The target is the Impact N-terminal domain-containing protein from Ophiocordyceps, possibly a single domain of it.

Target sequence: MTTKTTTDELADEVSAINSIYGPGTLTATEREGEYTIKLATSTLRLRFPPRYPFGTEAPSVLGCVSVVEHKSSFVAHAHAIRSPTEARTRLASLLSSNRRLRDATHNIVAWRVRGEGQVTFSDCDDDGEAAAGGRLLRLLQLCDAWDVLVVVSRWFGGVRLGPRRFALINAVAREALVRGGWVAS

Starting minibinder: MKKKYKVEIELSNEKFEAKVKIEIDGEKYYLTLFFKPKGKGRISILEIVEIILIVKEIIKELA

All structures and binding changes described here are computational predictions, not experimental observations.

## Variant 1: E57→K

Binder E57, in the helix, lies against target V159 and L168. Changing it to lysine is predicted to be deleterious. The complex can no longer be modelled reliably. Charge reversal may be responsible, although these nonpolar contacts do not explain a preference for glutamate.

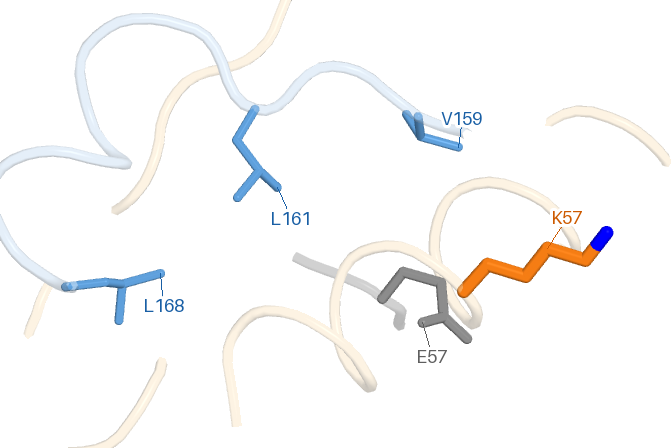
E57→K beside target V159, L161 and L168, with the old side chain gray, the new one orange and target residues blue. Dashes in these pictures mark polar contacts in a single prediction; some don't hold up in repeat predictions, and the text doesn't count them.

## Variant 2: K3→Y and K6→R

In the binder's first strand, K3 pairs its backbone with target V67 and forms a salt bridge with E69, while binder K6 only grazes target G63 and C64. Predicted binding is reduced, and the binder's placement becomes uncertain. Tyrosine cannot form the salt bridge, a possible cause, but neither change is tested alone.

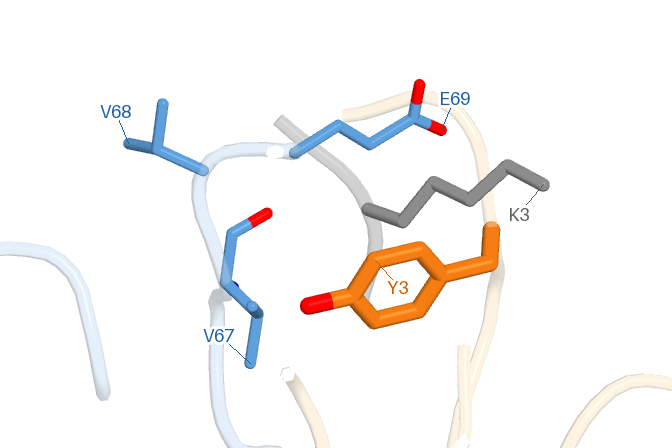
K3→Y near target V67, V68 and E69, overlaid on the parent's pose.

## Variant 3: F35→Y and E57→P

Binder F35, in the third strand, touches target R164, and binder E57 touches target V159 and L168. The pair of changes is expected to hurt binding. No dependable structure emerges. Proline lacks a backbone amide hydrogen and probably disrupts the helix, though the tyrosine may also contribute.

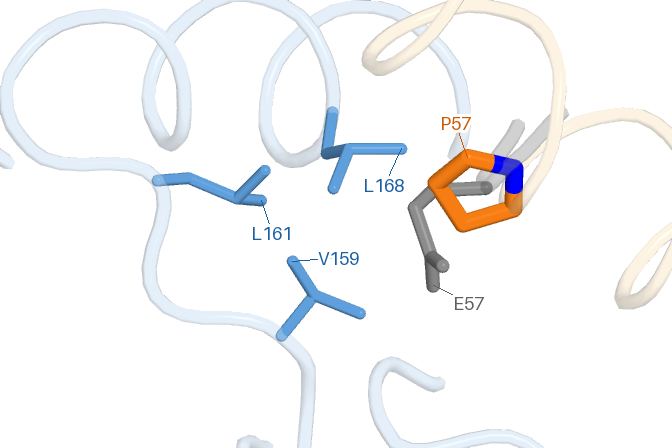
E57→P near target V159, L161 and L168, overlaid on the parent's pose.

## Variant 4: I9→V and L46→G

Binder I9 meets target V61 through both backbone and side chain, and binder L46, in the helix, covers target I17 and Y21. This variant ranks lower in predicted binding, with no clear placement. Both changes remove nonpolar surface and glycine destabilizes helices, so either could be at fault.

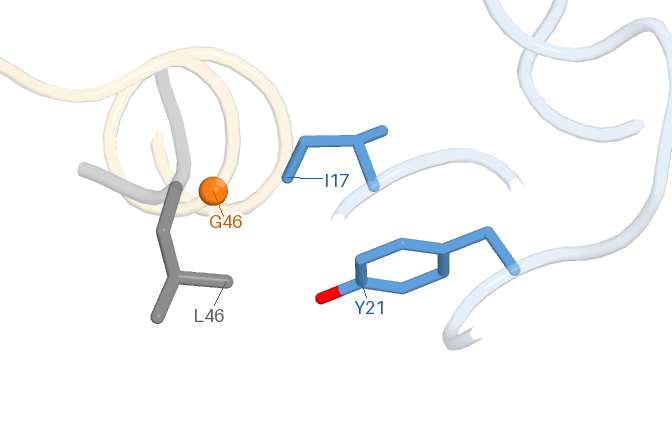
L46→G near target I17 and Y21, overlaid on the parent's pose.

## Variant 5: E50→F and I52→Q

In the binder helix, E50 forms a salt bridge with target R164, and I52 sits among target I37, L39, L44 and V61. Predicted binding is reduced. The modelled complex is unreliable, plausibly because a charge pair is removed while a polar amide enters a hydrophobic patch.

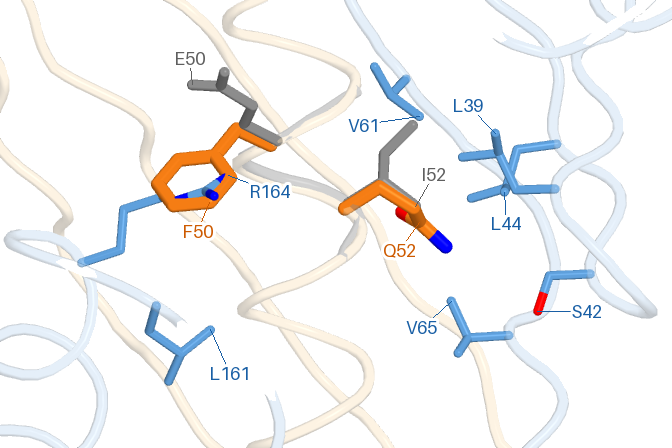
E50→F and I52→Q near target L39, L44, V61 and R164, overlaid on the parent's pose.

## Variant 6: I45→M and E57→I

Binder I45 nestles against target E13, I17, L26 and F48, while binder E57 contacts target V159 and L168. Together the changes are predicted to be deleterious. The binding geometry is again uncertain. Flexible methionine may fit less snugly than isoleucine, or the loss of glutamate may matter, as in variant 1.

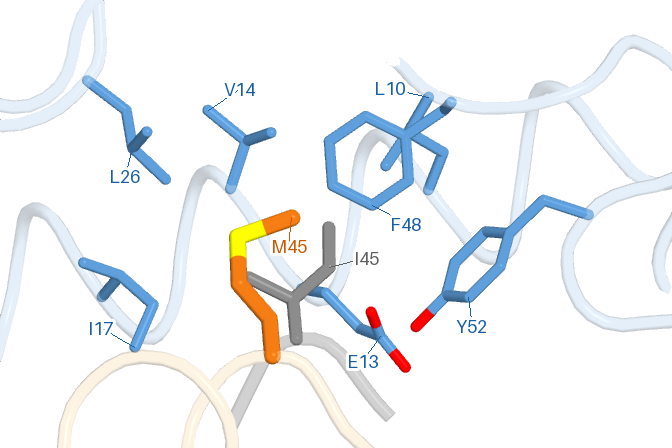
I45→M among target E13, I17, L26 and F48.

## Variant 7: N13→I and S44→R

Both positions lie in binder loops: N13 hydrogen-bonds to the backbone of target E57, and S44 only brushes target E13 and Y52. The variant ranks lower in predicted binding and cannot be placed with confidence. An isoleucine side chain cannot hydrogen-bond, which may account for the result.

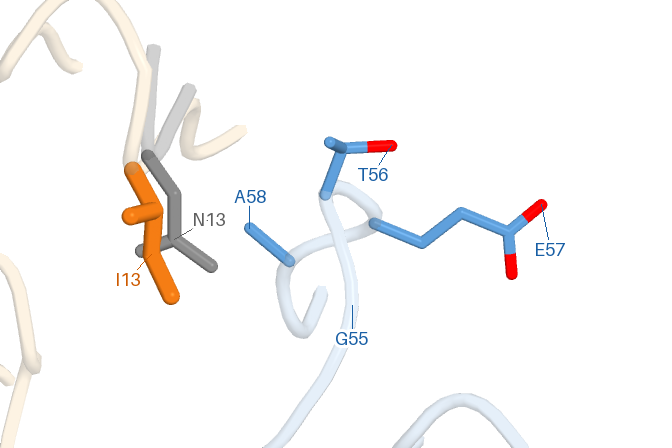
N13→I near target G55, T56, E57 and A58, overlaid on the parent's pose.

## Variant 8: R42→Y and V49→I

Binder R42, in a loop, forms a salt bridge with target E13 and contacts P53, hydrogen-bonding to its backbone. Binder V49, in the helix, touches target Y21 and L39. Predicted binding is improved, and this variant becomes the parent.

Binder Y42 rests against target Y52 and P53, and binder I43 gains a backbone hydrogen bond to target Y52. The larger I49 now also reaches target I17 and I37. Better nonpolar packing appears to outweigh the salt bridges lost at binder positions 42 and 3, though the credit cannot be divided between the changes.

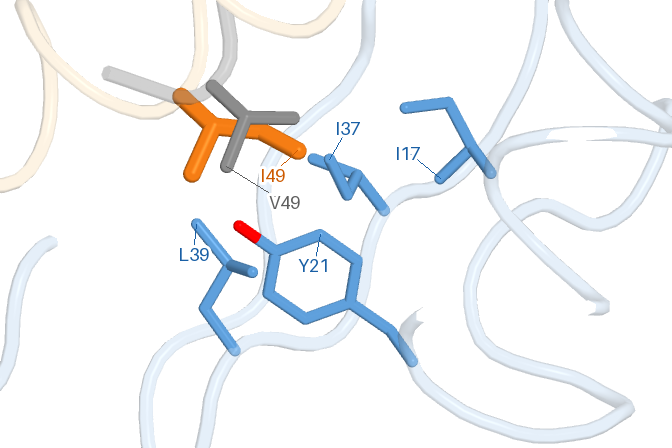
V49→I among target I17, Y21, I37 and L39.

## Variant 9: L11→V and E50→Q

Binder L11, in the first strand, touches target P59, and in this parent binder E50 lies against target R164. The changes are expected to hurt binding. V11 meets target A58 instead, and Q50 has no persistent partner. Binder I43 also loses its hydrogen bond, and binder E61 parts from target F74. Either shortening the leucine or neutralizing the glutamate could be responsible.

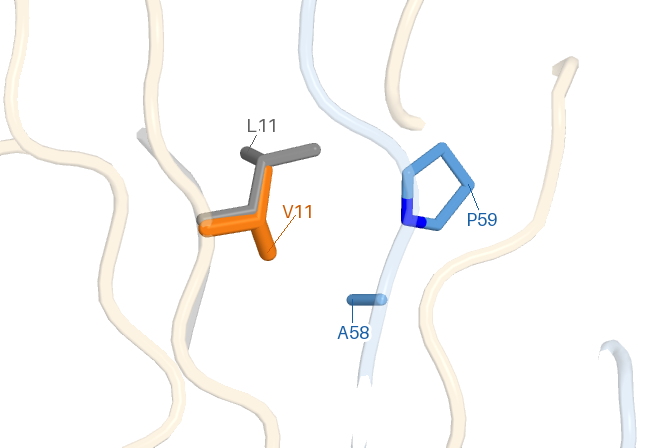
L11→V near target A58 and P59, with the parent overlaid on the new pose.

## Variant 10: L31→F and I49→D

Binder L31, in the third strand, makes only glancing contact with target E175, whereas binder I49 is surrounded by target I17, Y21, I37 and L39. Predicted binding is greatly reduced, and no trustworthy complex is obtained. Burying a charged aspartate in this hydrophobic patch is the likelier cause, although it is not isolated.

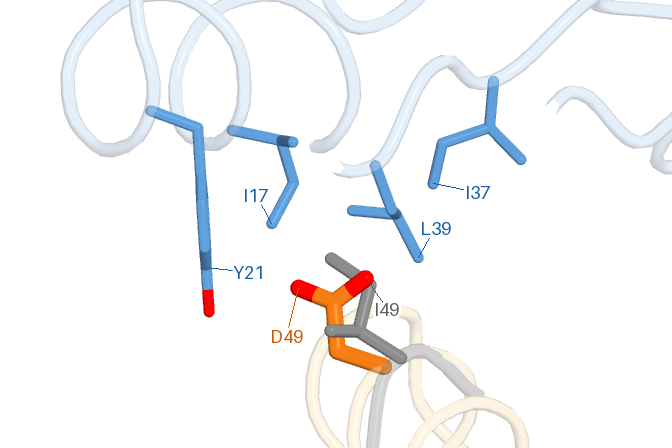
I49→D among target I17, Y21, I37 and L39, overlaid on the parent's pose.

## Variant 11: E27→K

Binder E27, in the third strand, has no stable contact with the target. Lysine here is predicted to be beneficial, and the change is carried forward.

K27 lies against target E175, and binder Y29 now contacts target A171, V172 and E175. Replacing a negative charge with a positive one near E175 probably lets this strand settle against the target helix. That seems to outweigh the nearby like charge of target R179 and the loss of a hydrogen bond from binder E61 to target F74.

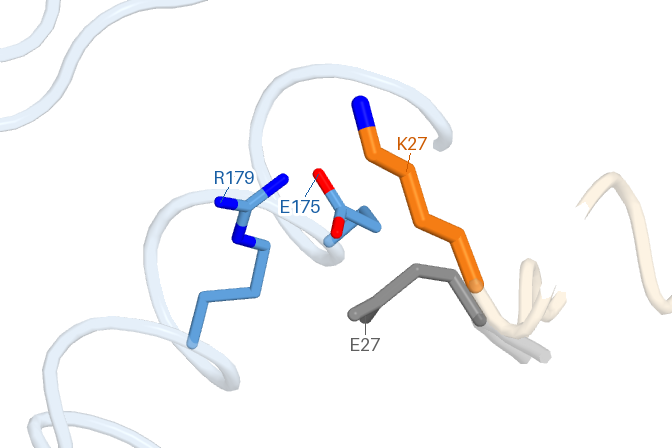
E27→K near target E175 and R179, with the parent overlaid on the new pose.

## Variant 12: Y5→F and K56→L

Binder Y5 pairs its backbone with target V65 and leans on V67, while binder K56, in the helix, also touches target V65. This variant ranks higher in predicted binding and becomes the new parent.

F5 keeps the tyrosine's contacts, and L56 touches target S42 as well as V65. Elsewhere, binder K2, K3 and E57 gain contacts, while binder V7, E8 and N13 lose some. Both changes remove polar groups beside the target's valines, which may make this surface easier to bury, but their separate effects are unknown.

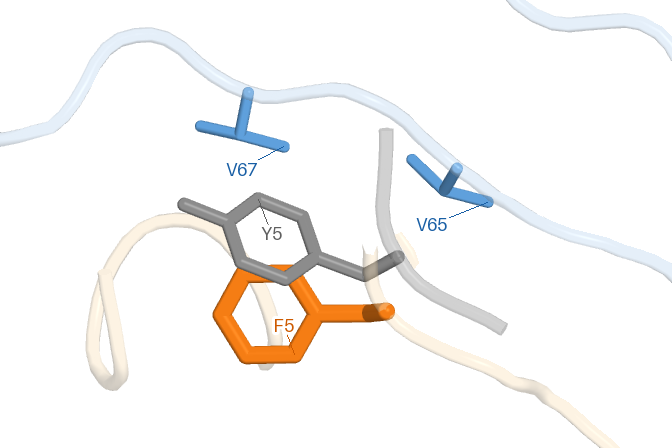
Y5→F beside target V65 and V67.

## Variant 13: L31→F and Y42→M

Binder L31 now sits against target A167, L168 and A171, and binder Y42 against target Y52 and P53. Predicted binding is reduced. F31 retains only slight contact with A171, while M42 keeps the tyrosine's partners and adds target T56, E57 and A58. A broader reach at position 42 is thus not enough, perhaps because phenylalanine fits poorly against the target helix.

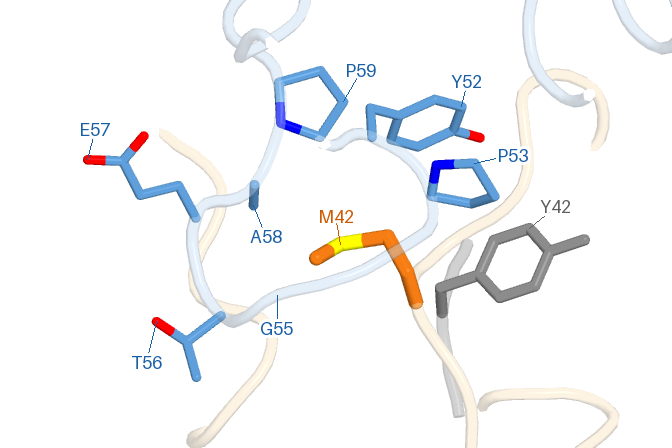
Y42→M beside target Y52, P53, T56, E57 and A58.

## Variant 14: E10→Y and L56→V

Binder E10, in the first strand, has no lasting target partner, and binder L56 touches target S42 and V65. The combination is predicted to be strongly deleterious. Y10 reaches target S60, but V56 loses S42, and binder I45 and I48 lose contact with target V14 and L46, respectively. Valine is shorter than leucine and less suited to helices, so it may loosen the packing, though the contacts do not fully explain so large an effect.

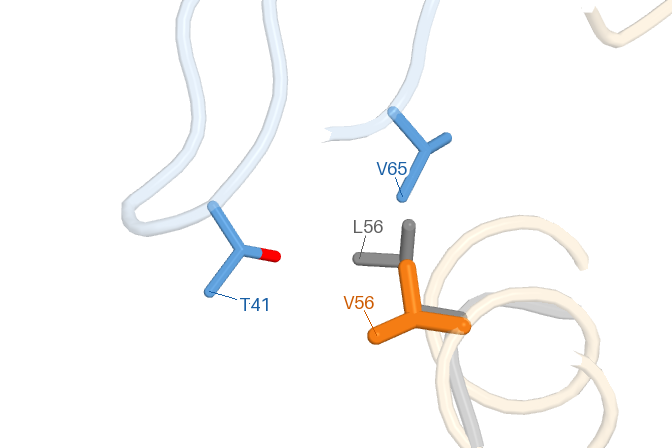
L56→V near target T41 and V65, with the parent overlaid on the new pose.

## Variant 15: L31→Q and K60→R

Binder L31 contacts target A167, L168 and A171, and binder K60, late in the helix, makes a backbone hydrogen bond to target H70. These changes are expected to hurt binding. Q31 disengages, R60 merely skims target V67 and S72, and binder K27 and Y29 lose contacts with the target helix. Leucine may help anchor the third strand, although position 31 is never changed alone.

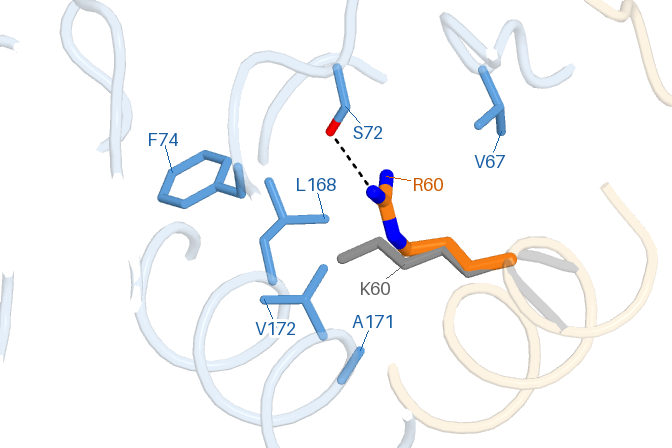
K60→R near target V67, S72 and F74, with the parent overlaid on the new pose.

## Variant 16: S44→R

Binder S44 lies at the fringe of target E13 and Y52. With arginine, predicted binding is essentially unchanged, and the parent is retained.

R44 forms a salt bridge with target E13, hydrogen-bonds to Y52 and touches P53. However, binder Y42 and I43 lose their interactions with target Y52, and binder L11 leaves target P59, so gains and losses seem to cancel. This result points toward N13→I as the problem in variant 7, although that variant had a different parent.

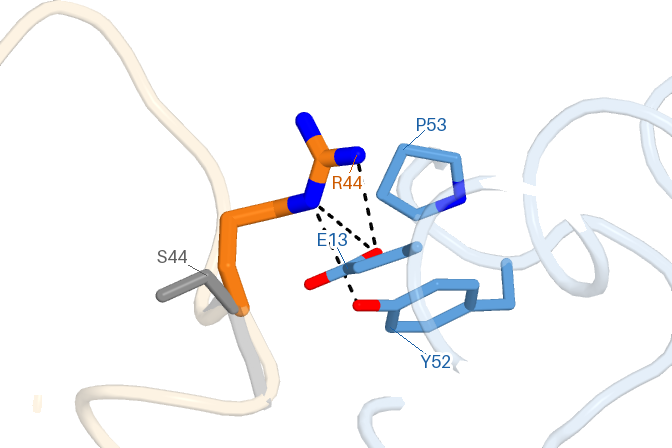
S44→R beside target E13, Y52 and P53.

## Variant 17: L11→V

Binder L11 rests on target P59. Valine alone is predicted to be deleterious. As in variant 9, it touches target A58 instead, suggesting that leucine's extra length is needed to reach the proline. This change could therefore account for that earlier result without E50→Q.

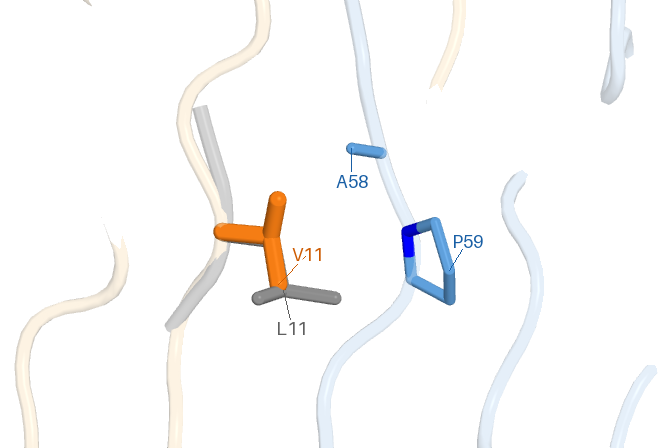
L11→V beside target A58 and P59.

## The resulting design

The best design is variant 12, which carries Y5→F, E27→K, R42→Y, V49→I and K56→L. It ranks far higher in predicted binding than the starting design, and its interface is modelled with confidence.

Final sequence: MKKKFKVEIELSNEKFEAKVKIEIDGKKYYLTLFFKPKGKGYISILEIIEIILIVLEIIKELA

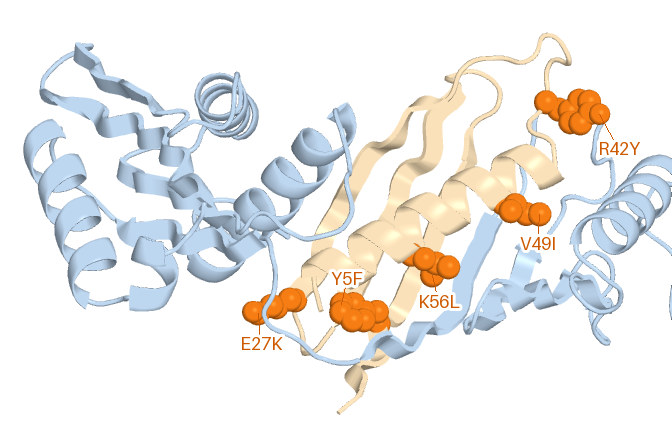
The final complex, with the target pale blue, the binder pale orange and changed side chains as orange spheres.

## What the predictions favor

The predictions favor a binder that pairs its backbone with the target strand from V61 to V67, using binder positions 3, 5, 7 and 9, and lays a hydrophobic helix alongside. Isoleucines at binder positions 45, 49 and 52 cover the patch that includes target I17, Y21, L39 and V61. Binder F5 and L56, introduced together, suit the surface around target V65, and binder Y42, introduced with I49, rests on target Y52 and P53.

The clearest evidence comes from single changes, which favor leucine over valine at binder position 11, lysine over glutamate at 27, and glutamate over lysine at 57. Position 44 accepts serine or arginine.

Paired changes suggest, less firmly, keeping binder L31 and avoiding polar side chains at 49 and 52, smaller ones at 46 and 56, and proline within the helix. An added salt bridge brings no predicted gain when it displaces neighboring contacts.